Scientist: The target is a VOC domain-containing protein from Bacillota: MKLLHVTIQTSKFEEEIKFYREFVGLNIQNDLRPMGKEIVFLADGEQETYIEIINNPEAFDAGNKYLSIGFKTQDVEAKREEFEKLGFKPTPIISPLPQVKFFFVKDPAGVNVQFM

The starting antibody Fv, numbered sequentially along each chain, is: VH: QVQLQESGPGLVKPSETLSLTCTVSGGSVGKFLATNGWIRQPPGKGLEWIGSILYTGLTGYNPSLKSRVTISVDTSKNQFSLKMNSMTAADTAVYYCARSEFEMDEDLETDQQLSFQYWGQGTLVTVSS VL: QSALTQPPSVSGAPGQRVAISCTGSSATISPGNLVHWYQQLPRTAPKLLIYGSTNRASGVPDRFSGSQSGTSASLVITGLQPEDEADYFCQSTDSSIDAVVFGTGTKVTVL

Modelled complex:
């Protein structure tokens, strides 16, 4: 079995796409908007797993404190600073072992996103 | 409150393997962001970190000891363990299990990471020929 | 060889101020690499005293304070009391080897 995608339904559709495209650095791989469907798929260069974003004006909160989506970054401290300068509220750097560093930030839909 | 208790033999022969267990009560060994570890203190000397195991099962070890140390967790018994092979007289020490917890929801609590808030009472391990 | 150096001992009379230094390097003490302090009474386990360089652990009197500047940290005890006679250890991480490190330890004697 392979993980195909994670789906986020949100009322903040354009902001959610911008977050994963511009601030996470994923690429739009399939955009169904020209076909009248408010659905966008994004992936990294490997294109093995997708973030599927679906516009849902009735979505109240996609976030859950017990769920997160993790991304790898080359420099965790620099990435945290980038989000802070963009006006997001990233957590402080978390290091539960000396060789492990990460932080969390909420995306526009309220999903916990981890960078490590 | 979380409490830690070491168990295991107090006497080990040279070249043999030390095996210690720490039982966690009042909390889960696998709690999110919890780190459980082992620290030793030779009689009359300072503290030395041996290694730790993260809530995910990932381990970190003191580089000077890494080749002969294994730390593991048994979630069914709410325990974590230390194995240290090739024991010598220089390994005679009080062995402590210790635990570090972190809560993301408190501004000041982020500063607690990698601080050991909970300690066992310690167990003296003597390496005697 | 410890990466964190402390004076072997300090002493003071009751009511006085003592300070314990913890001297490291850019790999062990920095703005992103905080220092914790432990008190160890005779034949007992260490007890967390100060975390994150400046924060008192629960139940620790406010006569204990911590600070950090450059590659060094300091623990200060004001209003020194007989029960403060103990060993004190600083602790941080050594980012060059990804390890938890403890200071060499300081014995505080109350005269």
């Amino acid at each position: 079995m392979k993980l195909l995608h994670v789906t986020i339904q949100t009322s903040k559709f354009e902001e959610e796409i911008k977050f994963y495209r511009e601030f996470v650095g994923l690429n739009i791989q399939n955009d169904l908007r020209p076909m009248g469907k408010e659905i966008v798929f994004l992936a990294d260069g490997e294109q093995e797993t997708y973030i599927e974003i679906i516009n849902n004006p009735e979505a109240f909160d996609a976030g859950n404190k017990y769920l997160s989506i993790g991304f790898k970054t080359q420099d965790v401290e620099a990435k945290r600073e980038e989000f802070e300068k963009l006006g997001f509220k990233p957590t402080p750097i978390i290091s539960p072992l000396p060789q492990v560093k990460f932080f969390f930030v909420k995306d526009p839909a309220g999903v916990n996103v981890q960078f490590m | 409150q979380v409490q830690l208790q070491e168990s295991g033999p107090g006497l080990v022969k040279p070249s043999e393997t030390l095996s210690l267990t720490c039982t966690v009560s009042g909390g889960s060994v696998g709690k999110f962001l919890a780190t459980n570890g082992w620290i030793r203190q030779p009689p009359g000397k300072g503290l030395e970190w041996i290694g730790s195991i993260l809530y995910t099962g990932l381990t970190g070890y003191n580089p000077s000891l890494k080749s002969r140390v294994t730390i593991s967790v048994d979630t069914s018994k709410n325990q974590f363990s230390l194995k240290m092979n090739s024991m010598t007289a220089a390994d005679t020490a009080v062995y402590y299990c210790a635990r570090s917890e972190f809560e993301m929801d408190e501004d000041l609590e982020t500063d607690q990471q990698l601080s050991f808030q909970y300690w066992g009472q310690g167990t003296l391990v003597t390496v005697s020929s | 060889q410890s990466a964190l150096t402390q004076p072997p001992s300090v002493s003071g009379a009751p009511g006085q101020r003592v300070a314990i230094s913890c001297t490291g390097s850019s790999a062990t003490i920095s703005p992103g690499n905080l220092v914790h302090w432990y008190q160890q009474l005779p034949r007992t386990a260490p007890k967390l005293l100060i975390y994150g360089s400046t924060n008192r652990a629960s139940g620790v009197p406010d006569r204990f304070s911590g600070s950090q500047s450059g590659t060094s940290a300091s623990l200060v005890i004001t209003g020194l009391q007989p029960e403060d006679e103990a060993d004190y250890f600083c602790q941080s991480t050594d980012s060059s080897i990804d390890a938890v490190v403890f200071g060499t330890g300081t014995k505080v004697t109350v005269l």

All structures and binding outcomes here are computed, not measured.

After heavy L54->K, does the antibody bind more or less avidly?

Colleague: Far less avidly, the prediction suggests. In CDR-H2, the leucine rests against target P96 and L97, whereas the lysine candidate cannot be placed reliably. A charge probably suits that nonpolar patch poorly. The starting design remains the parent.

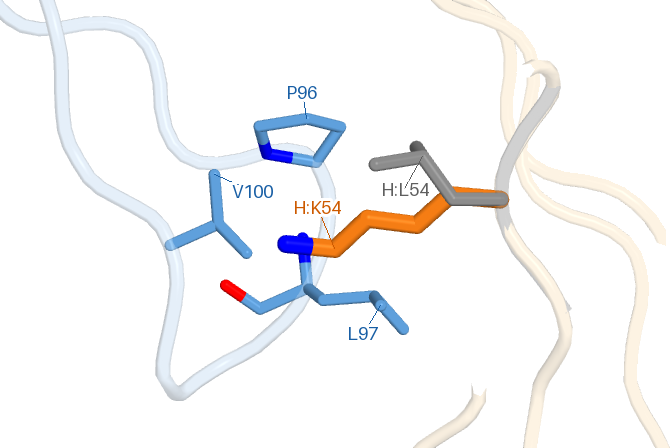
Heavy L54->K is overlaid on the parent's pose near target P96, L97 and V100, with the old side chain gray, the new one orange and target residues blue. Each close-up shows one of several predicted models, with close polar atoms joined by dashes; a bond that most other predictions lack is treated as absent in the text.

Scientist: Is heavy T35->L + heavy F102->G + light D98->N favourable or unfavourable for binding?

Colleague: Strongly unfavourable, as modelled. In the parent, heavy T35 hydrogen-bonds to the backbone of target P96, heavy F102 lies against target I94, and light D98 meets target P98 and Q99. No dependable pose emerges for the candidate. Losing the hydroxyl or the aromatic ring could matter, but the effects can't be separated.

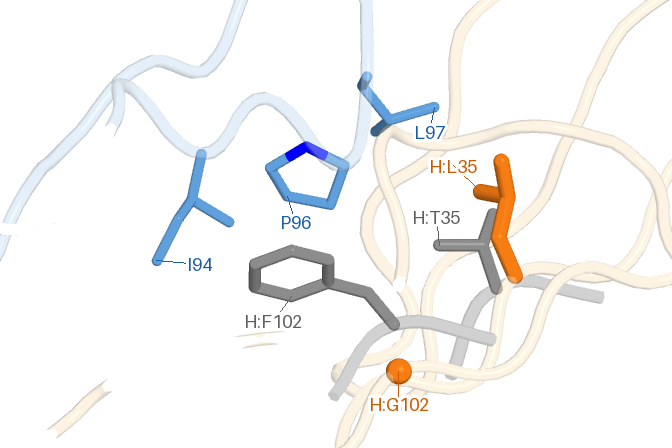
Heavy T35->L + heavy F102->G is shown with target I94, P96 and L97.

Scientist: Suppose heavy Y55->H + heavy L114->S is introduced. Is binding predicted to drop?

Colleague: No, it's predicted to rise, and this becomes the parent. Heavy position 55 gives up a faint contact with target F102. In CDR-H3, the leucine packs against target S95, P96 and L97, while serine only grazes I94, S95 and P96.

The pose also shifts. Heavy L108 reaches target F104 and V105, and heavy E106 gains a backbone hydrogen bond with target K106. Heavy M104, T110 and Q113 lose their respective contacts with target I94, P92 and I93. The rearrangement may explain the gain, though neither change can take the credit alone.

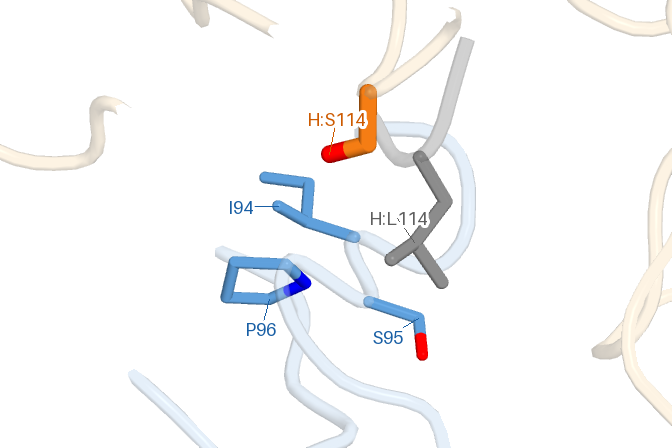
Heavy L114->S is shown by target I94, S95 and P96, with the old binder overlaid on the new pose.

Scientist: Is heavy T35->E + heavy S114->A expected to enhance or reduce affinity?

Colleague: It's expected to reduce it, so the parent stays. Glutamate lies against target L97 but lacks threonine's hydrogen bond to the P96 backbone, and alanine only brushes target S95. Trading that bond for a charge beside a nonpolar residue is a plausible cost, although the alanine may contribute.

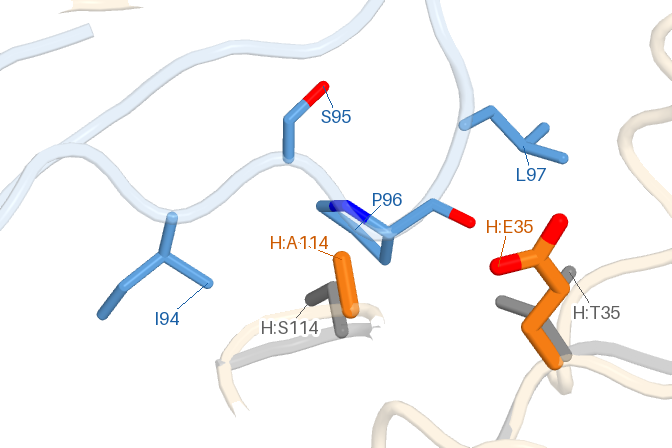
Heavy T35->E + heavy S114->A appears beside target I94, S95, P96 and L97.

Scientist: With heavy F102->M, is binding more or less avid?

Colleague: Less avid, by the prediction. Methionine still contacts target I94, perhaps less snugly than the ring. Elsewhere, heavy L108 leaves target T91, and light G32 and N33 lose hydrogen bonds to target K101. The phenylalanine is kept.

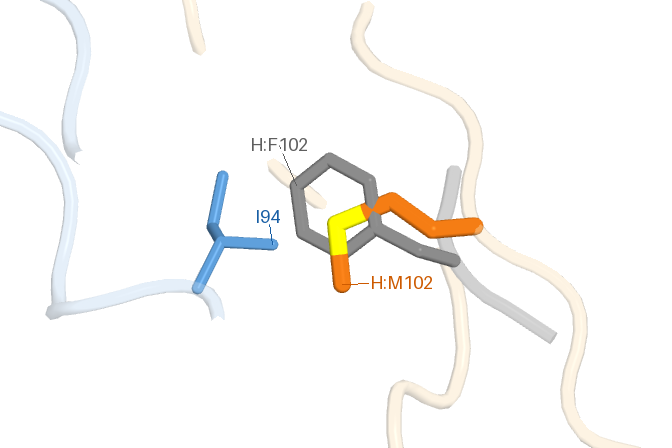
Heavy F102->M is shown with target I94.

Scientist: Is heavy T59->L favourable or unfavourable?

Colleague: Favourable for predicted binding, and it's carried forward. Both residues make a backbone hydrogen bond with target Q99, so threonine's hydroxyl seems dispensable at this CDR-H2 position. Light S95 loses a hydrogen bond to target K101. These contacts don't explain the improvement.

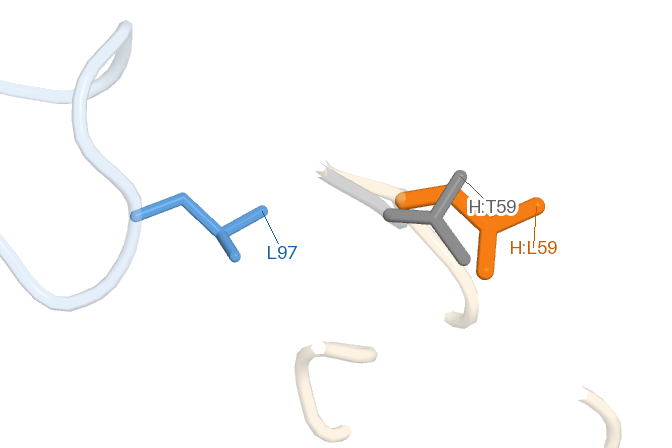
Heavy T59->L appears near target L97.

Scientist: Assume heavy L54->F is introduced. Is binding predicted to drop?

Colleague: Yes, it's predicted to drop sharply, so the parent stands. The ring keeps leucine's contacts with target P96 and L97 and adds target F102, while heavy S114 settles against target S95. However, heavy T35 now touches target P96 without its hydrogen bond, heavy E106 leaves target K65, and light S30 loses its bond to target E77. Fitting the larger ring into this parent may cost more than the added packing returns.

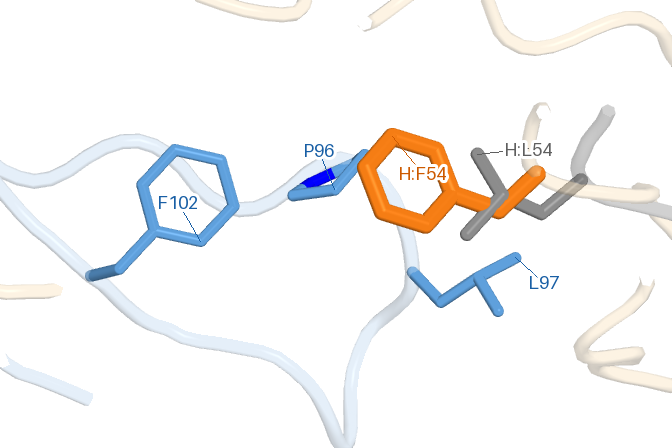
Heavy L54->F is shown among target P96, L97 and F102.

Scientist: Should heavy S52->D + heavy L58->F + heavy L108->G enhance or reduce affinity?

Colleague: A large reduction is expected, and the candidate's placement is uncertain. In the parent, heavy S52 skims target L97, heavy L58 sits against it, and heavy L108 covers target T91, F104, V105 and K106. Glycine removes that well-connected side chain, and aspartate puts a charge near a leucine. Either could hurt, as could the bulkier ring.

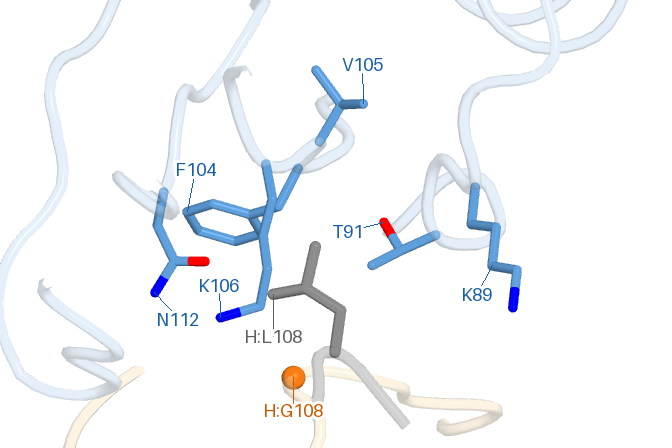
Heavy L108->G is shown with target K89, T91, F104, V105, K106 and N112.

Scientist: After heavy L33->Q + heavy L108->E + heavy Q113->I, does it bind more or less avidly?

Colleague: Much less avidly, as computed. Heavy position 33, in CDR-H1, loses target F102, and glutamate at heavy 108 finds no lasting partner. Isoleucine keeps glutamine's contact with target P92 but not I94. Heavy E106 and T110 also lose contacts, though heavy M104 gains target T91. Making two packing leucines polar is a likely cost, but no change is isolated.

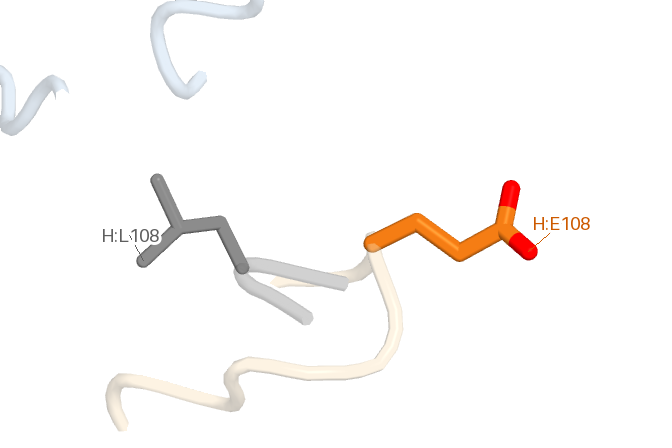
Heavy L108->E is shown with the old binder overlaid on the new pose and no target residue near enough to draw.

Scientist: Is heavy L33->H + heavy M104->I + light G32->N favourable or unfavourable?

Colleague: Unfavourable, in the prediction. Histidine, like glutamine, fails to hold target F102. Isoleucine keeps target F104 and adds I94. In CDR-L1, asparagine rests on target E77 and I93, replacing glycine's backbone hydrogen bonds to E77 and K101, and neighbouring light S30 and N33 lose their bonds too. Extra packing by heavy F102 and light D98 apparently doesn't compensate.

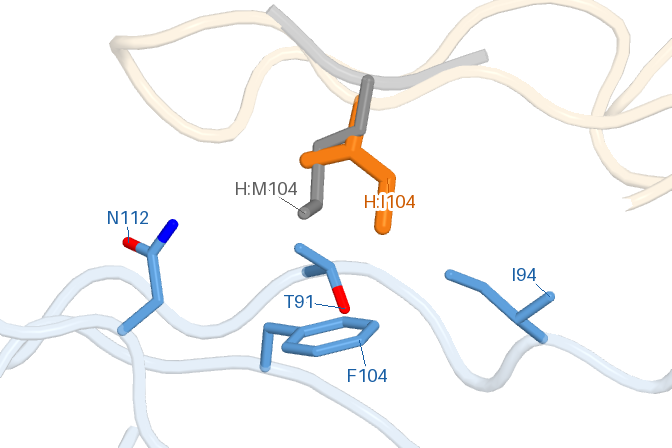
Heavy M104->I appears with target T91, I94, F104 and N112.

Scientist: Suppose light G32->V is made alone. Is binding predicted to drop?

Colleague: Yes, a steep drop is predicted, and glycine stays. Like asparagine, valine contacts target E77 and I93 at the expense of the backbone bonds to E77 and K101. Light S30 again loses its bond to target E77. A side chain here probably hinders the loop's close approach.

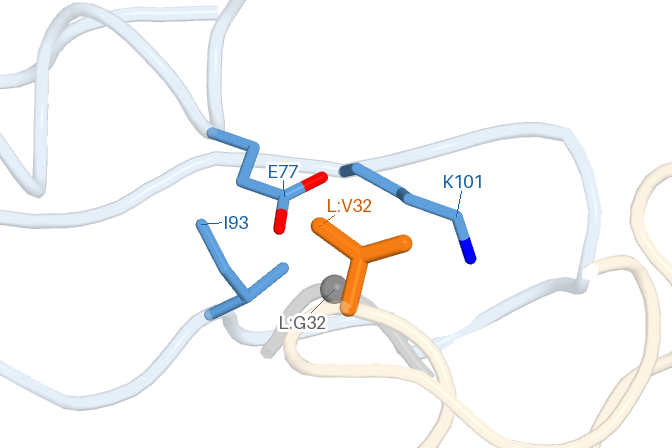
Light G32->V is shown beside target E77, I93 and K101.

Scientist: Is heavy T110->A expected to be affinity-enhancing or affinity-reducing?

Colleague: It's expected to be strongly reducing. Threonine leans on target T91, while alanine has no consistent contact. Heavy Q113 also leaves target P92, and light G32 loses its bond to target E77, although heavy F102 gains target F104. Threonine may help position CDR-H3, and it's retained.

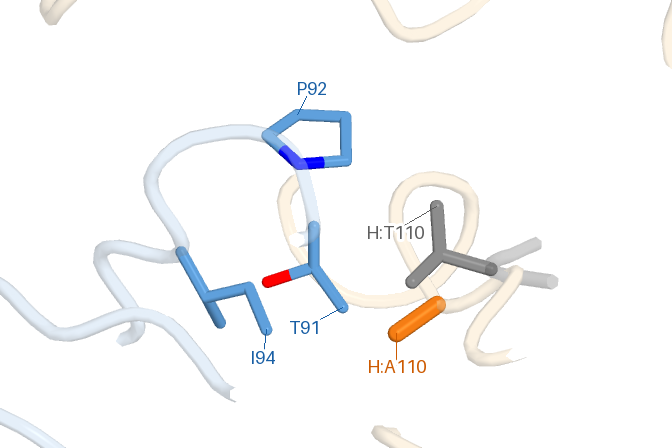
Heavy T110->A appears near target T91, P92 and I94.

Scientist: After light D98->K + light A99->L, is binding more or less avid?

Colleague: Apparently neither; predicted binding is about level, and the parent stays. In CDR-L3, lysine meets target Q99 as aspartate does, and leucine, like alanine, only grazes target P98. Charge seems unimportant here. The bonds from light G32 to target E77 and light N33 to target K101 disappear, suggesting that not every such bond is essential.

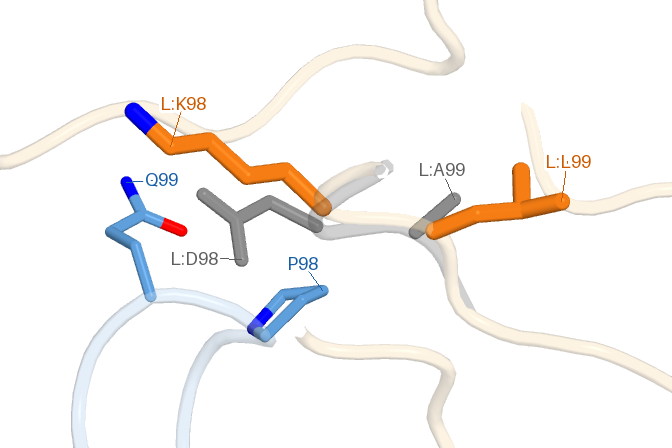
Light D98->K + light A99->L is shown with target P98 and Q99.

Scientist: Is heavy L54->F + heavy S114->L + light D98->N favourable or unfavourable?

Colleague: Favourable, as modelled, and it becomes the parent. Heavy F54 again adds target F102 to P96 and L97. Where serine makes only glancing contact, heavy L114 packs against target P96 and forms a backbone-to-backbone hydrogen bond with target S95. Light N98 keeps the contact with target Q99.

The pose shifts, bringing heavy F102 onto target S95 and P96 and heavy M104 onto target K65. Heavy E106 loses target K65 and K106, and heavy L108 loses target T91. Heavy L54->F alone is strongly unfavourable in the same parent, so its effect appears to depend on the accompanying changes.

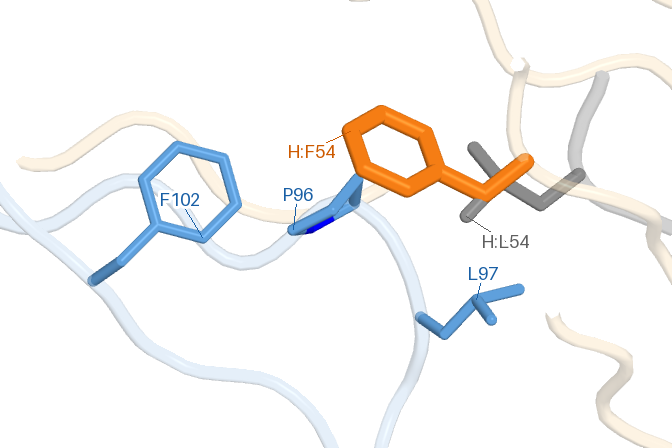
Heavy L54->F is shown against target P96, L97 and F102.

Scientist: Which design is best overall?

Colleague: That one, with far better predicted binding than the start. It carries heavy L54->F + heavy Y55->H + heavy T59->L + light D98->N, with heavy L114 restored: VH: QVQLQESGPGLVKPSETLSLTCTVSGGSVGKFLATNGWIRQPPGKGLEWIGSIFHTGLLGYNPSLKSRVTISVDTSKNQFSLKMNSMTAADTAVYYCARSEFEMDEDLETDQQLSFQYWGQGTLVTVSS VL: QSALTQPPSVSGAPGQRVAISCTGSSATISPGNLVHWYQQLPRTAPKLLIYGSTNRASGVPDRFSGSQSGTSASLVITGLQPEDEADYFCQSTDSSINAVVFGTGTKVTVL

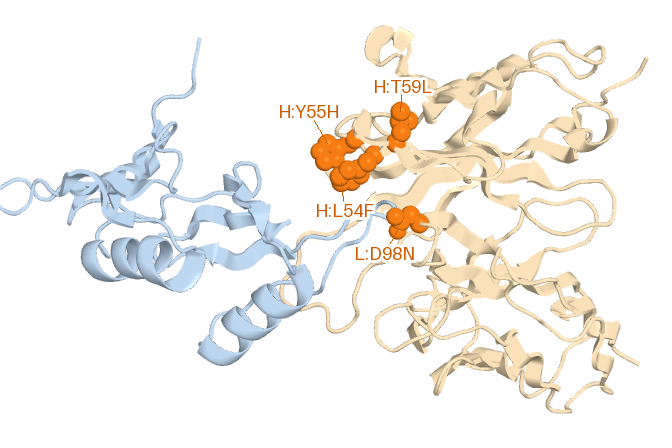
The whole final complex has the target in pale blue, the binder in pale orange and side chains that differ from the start as orange spheres.

Scientist: What does this target want from a binder?

Colleague: The predictions favour nonpolar cover for the target's P92 to P98 loop and nearby phenylalanines. Heavy F54, F102 and L114 gather around target P96, heavy L108 meets target P92, and heavy W49 and light T93 meet target P98. Heavy L33 covers target F102, and heavy M104 covers target F104.

They also favour hydrogen bonds to that loop's backbone, from heavy T35, D111, Q112 and L114. The best design adds a salt bridge between heavy D107 and target K89 and keeps the backbone bond between heavy 59 and target Q99.

They disfavour lysine at heavy 54, methionine at heavy 102, alanine at heavy 110 and bulk at light 32. Combined changes suggest, less firmly, keeping leucines at heavy 33 and 108 and threonine at heavy 35, while light 98 looks tolerant. Extra packing alone doesn't ensure better predicted binding, so each change needs judging in the sequence and pose around it.